# A nanobody against a Sphingomonadales flavin reductase family protein

The surface this nanobody covered was a patch of strands and loops on a flavin reductase family protein from Sphingomonadales. It offered exposed backbone, a cluster of nonpolar side chains, and positive charges from an arginine and a lysine. All structures and effects here came from computational prediction rather than measurement, and real binding may differ.

Target sequence: MTVAEPEQPGFADAYRIAQRNVASSVHLITTQHRGMPAGMTATAVCSLSFDPHSMLICVNKSASIFDTIERAGSFAINVLSEEDGDIATMFGSTKLTPLRFQSGSWSKLNGNPILQSAVANIACRTISTMDVGTHRVFAANVVAVRTRENCRPLLYKAGEYCSAETLPPLARLMAA

Starting nanobody: EVQLVESGGGLVQAGGSLRLSCVASGIDIEDDDFAWYRQPPGNERDWVATIEGDDTEYADSVKGRFTVSRDNAKNTLYLQMNSLEPEDTATYYCWDTDAFIWGQGTLVTVSS

Structure prediction before any mutation:
Amino acid sequence: MTVAEPEQPGFADAYRIAQRNVASSVHLITTQHRGMPAGMTATAVCSLSFDPHSMLICVNKSASIFDTIERAGSFAINVLSEEDGDIATMFGSTKLTPLRFQSGSWSKLNGNPILQSAVANIACRTISTMDVGTHRVFAANVVAVRTRENCRPLLYKAGEYCSAETLPPLARLMAA
Amino acid sequence: EVQLVESGGGLVQAGGSLRLSCVASGIDIEDDDFAWYRQPPGNERDWVATIEGDDTEYADSVKGRFTVSRDNAKNTLYLQMNSLEPEDTATYYCWDTDAFIWGQGTLVTVSS
Repeated sequence: MTVAEPEQPGFADAYRIAQRNVASSVHLITTQHRGMPAGMTATAVCSLSFDPHSMLICVNKSASIFDTIERAGSFAINVLSEEDGDIATMFGSTKLTPLRFQSGSWSKLNGNPILQSAVANIACRTISTMDVGTHRVFAANVVAVRTRENCRPLLYKAGEYCSAETLPPLARLMAA
Repeated sequence: EVQLVESGGGLVQAGGSLRLSCVASGIDIEDDDFAWYRQPPGNERDWVATIEGDDTEYADSVKGRFTVSRDNAKNTLYLQMNSLEPEDTATYYCWDTDAFIWGQGTLVTVSS
């Protein structure tokens, strides 16, 4: 086991390898300004607090959604399902930007577009921001939530989309 | 299928007026929110106005000259354009913010 530090050669690769071992839920961040929708695929999304109900997202200031999300002051977090892999790829590629909202089933939540096939849709209103390096952190209050039953979240690990499996109960494993 | 069809464009002298229409099919216009955009020759599409329910909003360059409205019985969105200037020359598009559908556009040319 090797420890790498920022000043050493190869640190960037070591950090990238470490990050590839993180399994994350895949999200679609959506917003609109003056009726024009924008979106991006994201994994830098987490729950912040339950009092108030709040979420945190991180957006690269160079991303195409950045100006829209800043001006809108609100956005939706779409927790993607396993059936949403093509949409996740589409919103993760700048070449596919013209096609983004032309596939999928969409509605609105708190004025923002939401993907109906998602496991959950979380409508957010920005309350605070902080700039760190290339990114802006958005802290937001949750103002509405929609959840689908009987669907499985889309995960991402090591450059691949994957699915979650529930581990067997410990009592059953120990009995075997 | 949702469709939007703009009409009412044409050639007009500076200071003149035009009313653009956007006829919708496949939806009830009262259920959706809409915007007008315009694309000047050789430029990107610029926001002109938004109508959300009874609430309207306008770009600074058109405030006081342009009015957006709708006629739910005719399923038609309107853009009334007064005191037209050569800088208003563009192809005008209506945009359904719920269905993510553009109309085909209608050309407005304002001559001096």

Numbering is sequential along each chain and follows no antibody scheme. At the start, the binder's framework residues Tyr37, Trp47 and Trp102 met the target's Arg34 and Met36. Its CDR3 loop reached from target Gly35 to Pro37, Phe101, Trp106 and Pro113, while CDR1 and CDR3 converged on target Lys108. Each step made replacements in the working design, the best binder so far, and was compared with it.

## 1. Trp95→Met and Phe100→Tyr

Binder Trp95 lay against target Gly35, Met36 and Pro37 and hydrogen-bonded to the Gly35 backbone. Binder Phe100 nestled among target Pro37, Phe101, Trp106 and Pro113.

The pair was predicted to diminish binding sharply and was dropped. The variant could not be placed reliably, leaving no new contacts to interpret. Methionine lacks tryptophan's broad ring and hydrogen-bond donor, a plausible cost, although tyrosine's added hydroxyl could also have mattered.

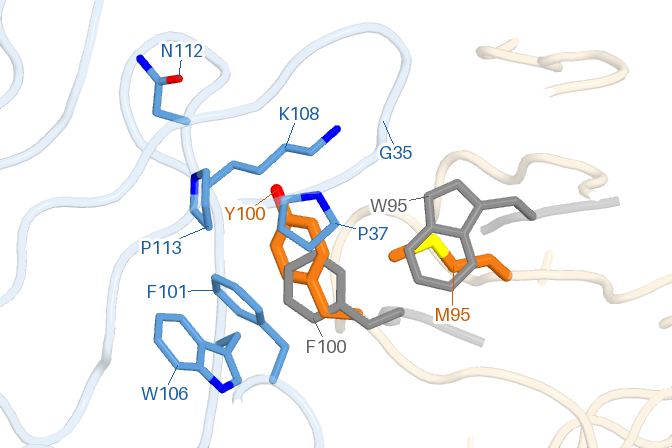
Trp95→Met and Phe100→Tyr near target Gly35, Pro37, Phe101 and Trp106, with old side chains gray, new ones orange and target residues blue. The close-ups each come from a single predicted structure, whose polar contacts are dashed; a bond that most other predictions lack is treated as absent in the text.

## 2. Asp33→Thr and Phe100→Trp

Binder Asp33, in CDR1, formed a salt bridge with target Lys108, and Phe100 occupied the target's nonpolar cluster.

Predicted binding fell steeply, so the working design stayed. No dependable pose emerged. Threonine cannot supply the charge for a salt bridge, and tryptophan may have been too bulky for the cluster; either could have been responsible.

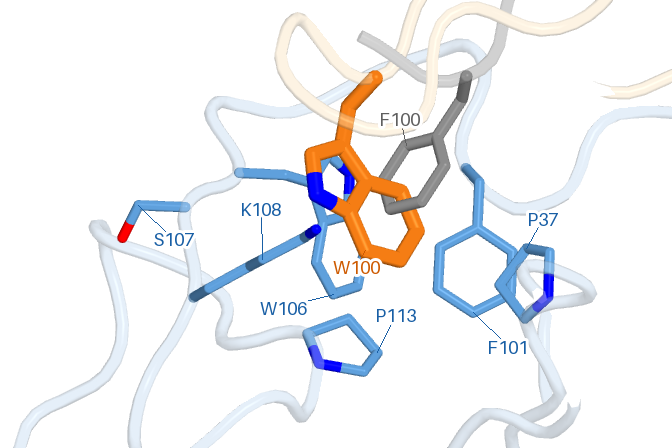
Phe100→Trp beside target Pro37, Phe101, Trp106 and Pro113.

## 3. Ala35→Pro and Thr97→Ser

Binder Ala35 only grazed target Arg34. Thr97, in CDR3, rested against target Gly35 and hydrogen-bonded to Lys108.

These replacements were expected to diminish binding greatly and were discarded. The binder's position became uncertain. Serine keeps threonine's hydroxyl, whereas proline restricts the backbone and removes its amide hydrogen, making proline the likelier culprit.

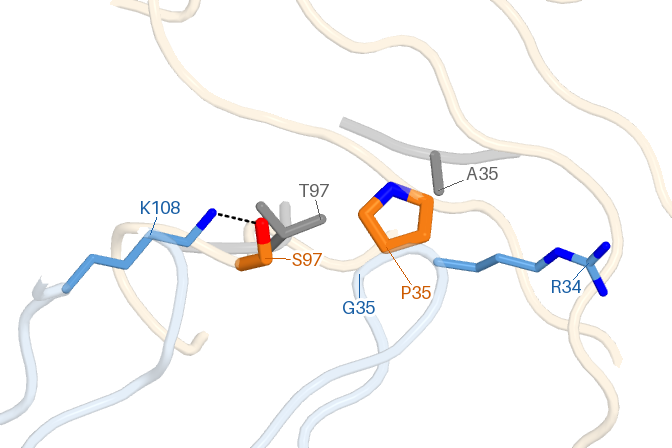
Ala35→Pro and Thr97→Ser with target Arg34, Gly35 and Lys108.

## 4. Asp33→Ala and Asp98→Glu

Both binder aspartates made salt bridges to target Lys108, and Asp98, in CDR3, also leaned against it.

A large loss of binding was predicted, and neither replacement was kept. The complex had no trustworthy arrangement. Alanine removed one negative charge while glutamate carried the other on a longer arm, which together may have disrupted the hold on the lysine.

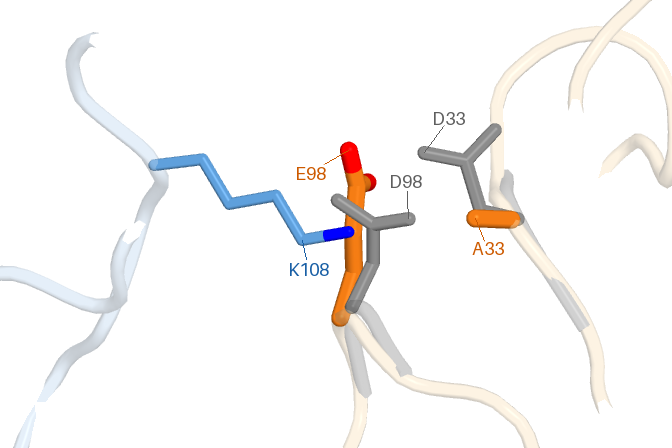
Asp33→Ala and Asp98→Glu around target Lys108, with the variant laid onto the earlier design's pose.

## 5. Asp33→Ser, Thr50→Val, Asp98→Glu and Phe100→Tyr

Binder Asp33 and Asp98 paired with target Lys108, and Phe100 filled the nonpolar cluster. Thr50, in CDR2, just brushed target Arg34.

This combination, too, was predicted to diminish binding severely and was set aside. Its placement was unresolved. As in step 4, both salt-bridging residues had been altered, a possible shared cause that could not be separated from the other replacements.

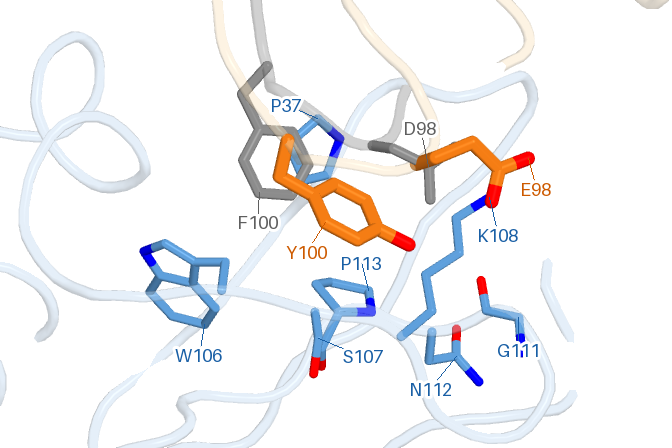
Asp98→Glu and Phe100→Tyr near target Pro37, Trp106, Lys108 and Pro113.

## 6. Asp33→Ile, Thr50→Tyr, Thr97→Ser and Asp98→Glu

Binder Asp33, Thr97 and Asp98 supplied the polar contacts to target Lys108, with Thr97 also touching Gly35. Thr50 sat at the fringe of target Arg34.

Modelled binding dropped heavily, leaving the working design unchanged. No credible pose was found. Isoleucine offers a lysine's charge no partner, and tyrosine may have crowded position 50. Glu98 had again arrived with the loss of Asp33, so its own effect remained unknown.

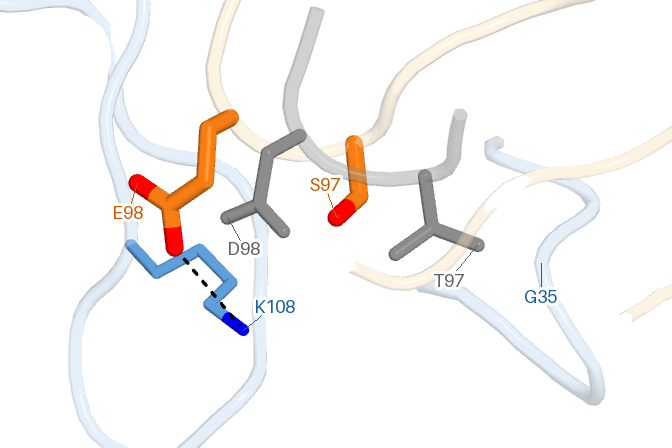
Thr97→Ser and Asp98→Glu beside target Gly35 and Lys108.

## 7. Thr50→Val, Trp95→Phe, Thr97→Leu and Phe100→Pro

Binder Thr50 lightly touched target Arg34. Trp95 and Thr97 covered target Gly35 and hydrogen-bonded to its backbone and to Lys108, respectively, while Phe100 met the nonpolar cluster.

The set was predicted to diminish binding drastically and went no further. The binder could not be located with confidence. Losing the hydrogen-bonding side chains at 95 and 97 and the aromatic ring at 100 probably removed too much at once.

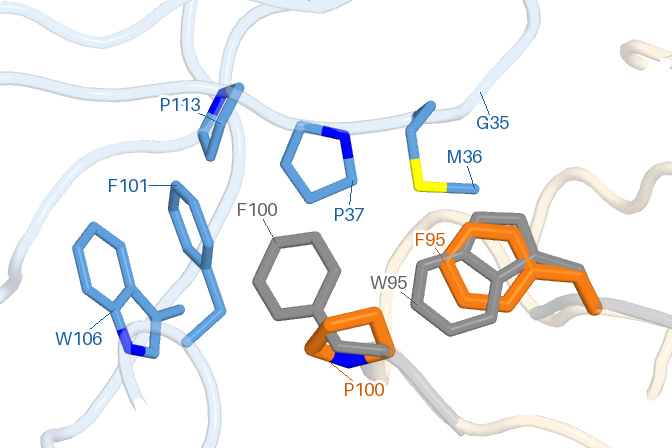
Trp95→Phe and Phe100→Pro near target Gly35, Met36, Pro37, Phe101 and Trp106, with the variant laid onto the earlier design's pose.

## 8. Thr50→Val and Phe100→Tyr

Binder Thr50 had marginal contact with target Arg34, and Phe100 touched target Pro37, Phe101, Trp106 and Pro113.

Predicted binding was essentially unchanged, and the working design was retained. Val50 made no lasting contact, while Tyr100 kept Pro37, Phe101 and Trp106 but lost Pro113. The similar ring apparently preserved enough packing. This pointed suspicion toward Met95 in step 1, and toward Ser33 or Glu98 in step 5.

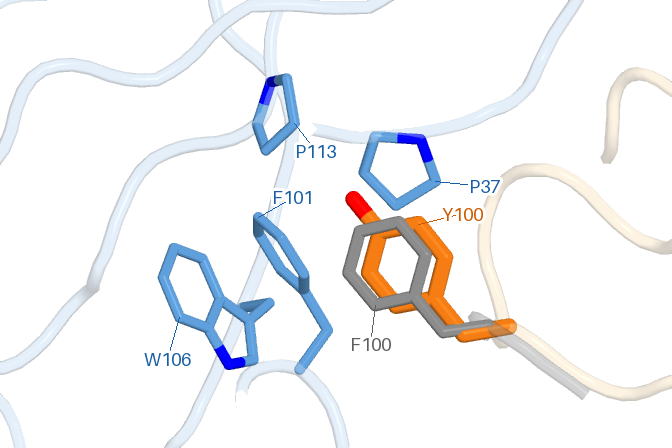
Phe100→Tyr among target Pro37, Phe101, Trp106 and Pro113.

## 9. Glu30→Ser and Thr97→Ser

Binder Glu30, in CDR1, had no persistent contact with the target. Thr97 touched target Gly35 and hydrogen-bonded to Lys108.

Together they were predicted to boost binding, and the variant became the working design. Ser30 stayed off the target, and Ser97 reproduced threonine's contacts, presumably because the hydroxyl survived. The contacts did not explain the gain, but serine's acceptability at 97 strengthened the case against Pro35 in step 3.

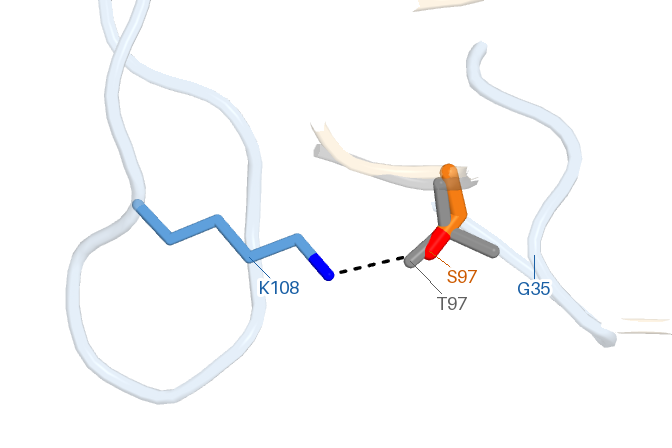
Thr97→Ser beside target Gly35 and Lys108.

## 10. Ser97→Gly and Phe100→Tyr

Binder Ser97 sat against target Gly35 and held the hydrogen bond to Lys108, while Phe100 lay in the nonpolar cluster.

The prediction was for greatly diminished binding, so Ser97 and Phe100 stayed. No reliable complex emerged. Since Tyr100 had been tolerated in step 8, glycine was the stronger suspect: it removes the hydroxyl and can loosen a loop.

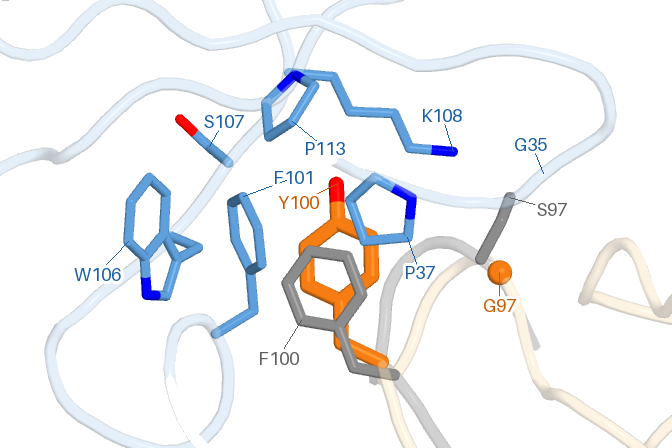
Ser97→Gly and Phe100→Tyr near target Gly35, Pro37, Trp106 and Lys108.

## 11. Asp32→His and Ser97→Thr

Binder Asp32, in CDR1, did not consistently touch the target. Ser97 contacted target Gly35 and Lys108.

A boost in binding was predicted, and both replacements were carried forward. His32 made no regular contact, and Thr97 kept the Gly35 packing and Lys108 hydrogen bond. With position 97 restored, the design differed from the start only by Ser30 and His32. Their joint benefit was presumably indirect, perhaps through CDR1's shape or reduced negative charge.

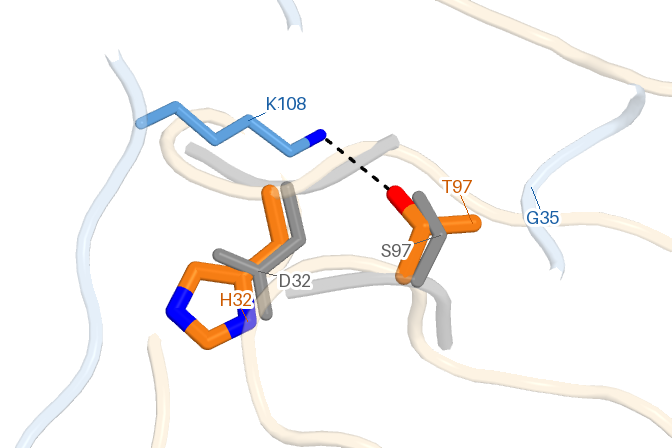
Asp32→His and Ser97→Thr, shown with target Gly35 and Lys108.

## 12. Ala35→Thr and Phe100→Asn

Binder Ala35 skimmed target Arg34, and Phe100 pressed into the nonpolar cluster.

This pairing was expected to diminish binding substantially and was not adopted. The pose was too uncertain to read. Small, polar asparagine is a poor match for proline and aromatic rings, and branched threonine may also have crowded position 35.

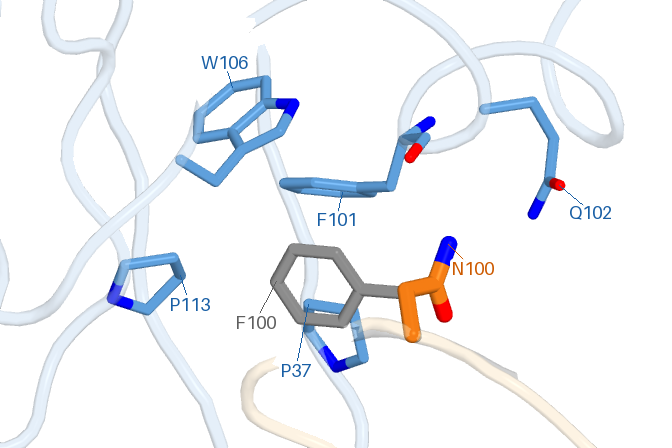
Phe100→Asn near target Pro37, Phe101, Trp106 and Pro113, with the variant laid onto the earlier design's pose.

## 13. Asp28→Asn, Ile29→Val, Thr56→Ile and Asp98→Asn

Binder Asp28 and Ile29 in CDR1, and Thr56 in CDR2, made no sustained target contact. Asp98 lay against target Lys108 and formed a salt bridge with it.

The four were predicted to boost binding and entered the working design. Asn28, Val29 and Ile56 remained clear of the target. Asn98 still rested on Lys108 without the salt bridge, suggesting that this charge was dispensable while Asp33 remained. No new contact accounted for the gain, and no single replacement could be credited.

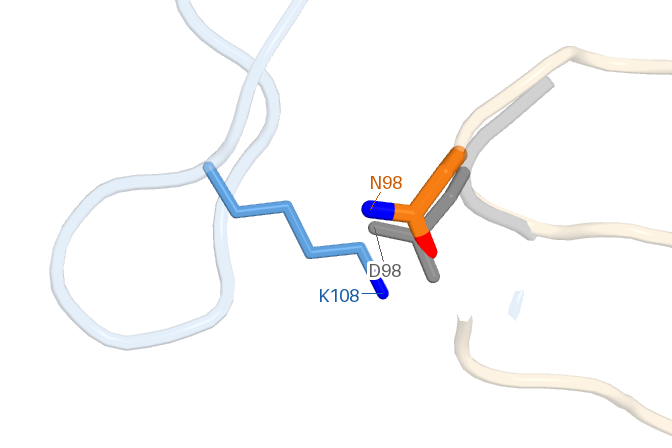
Asp98→Asn beside target Lys108.

## 14. Ala35→Val and Phe100→Tyr

Binder Ala35 lay at the edge of target Arg34, and Phe100 sat among the target's nonpolar rings.

Binding was predicted to diminish sharply, and the working design stood. The variant found no convincing placement. Given step 8, valine was the likelier cause. Proline, threonine and valine at 35 had each accompanied a large loss, hinting at little room there, though none was tested alone.

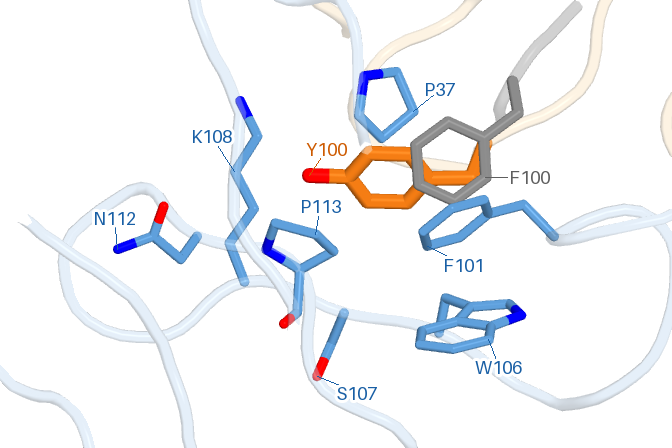
Phe100→Tyr near target Pro37, Phe101, Trp106 and Pro113.

## 15. Asn98→Asp and Phe100→Met

Binder Asn98 rested on target Lys108, and Phe100 contacted target Pro37, Phe101, Trp106 and Pro113.

The predicted result was a steep fall in binding, and both replacements were rejected. Yet Asp98 regained its salt bridge and Met100 touched the same residues as phenylalanine, so the contacts did not explain the loss. Flexible methionine may fit the cluster less snugly than a flat ring, but the restored charge could also have contributed.

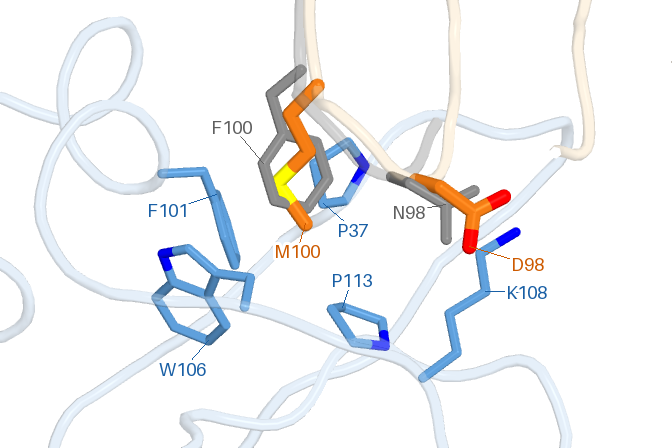
Asn98→Asp and Phe100→Met with target Pro37, Phe101, Trp106, Lys108 and Pro113.

## What this target wants from a binder

The best design came from step 13. It carried Asn28, Val29, Ser30, His32, Ile56 and Asn98, had a confidently modelled interface, and was predicted to bind far better than the start.

Final nanobody: EVQLVESGGGLVQAGGSLRLSCVASGINVSDHDFAWYRQPPGNERDWVATIEGDDIEYADSVKGRFTVSRDNAKNTLYLQMNSLEPEDTATYYCWDTNAFIWGQGTLVTVSS

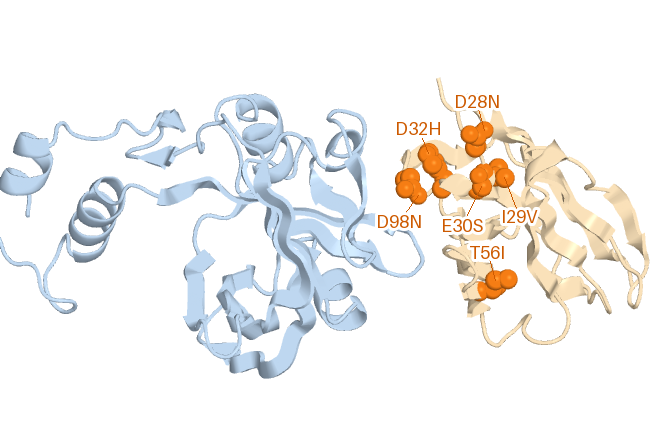
The whole final complex, with the target pale blue, the binder pale orange and side chains that differ from the start as orange spheres.

The predictions favored keeping the core contacts: tryptophan at binder position 95 to cover target Gly35, Met36 and Pro37 and bond to the backbone, and phenylalanine at 100 for the nonpolar cluster, with tyrosine tolerated in one setting. Target Lys108 was best served by aspartate at 33, a small hydroxyl side chain at 97, and asparagine or aspartate at 98. Binder Tyr37, Trp47 and Trp102 held target Arg34 and Met36, Tyr37 through a backbone hydrogen bond to Arg34, but were never varied.

The predictions argued against replacing binder Asp33 or Trp95, enlarging Ala35, removing the hydroxyl at 97, or putting tryptophan or a nonaromatic residue at 100, although all these were tested in combinations. Every predicted gain included the removal of an acidic CDR1 residue outside the interface, making that loop's noncontacting positions a promising place to vary.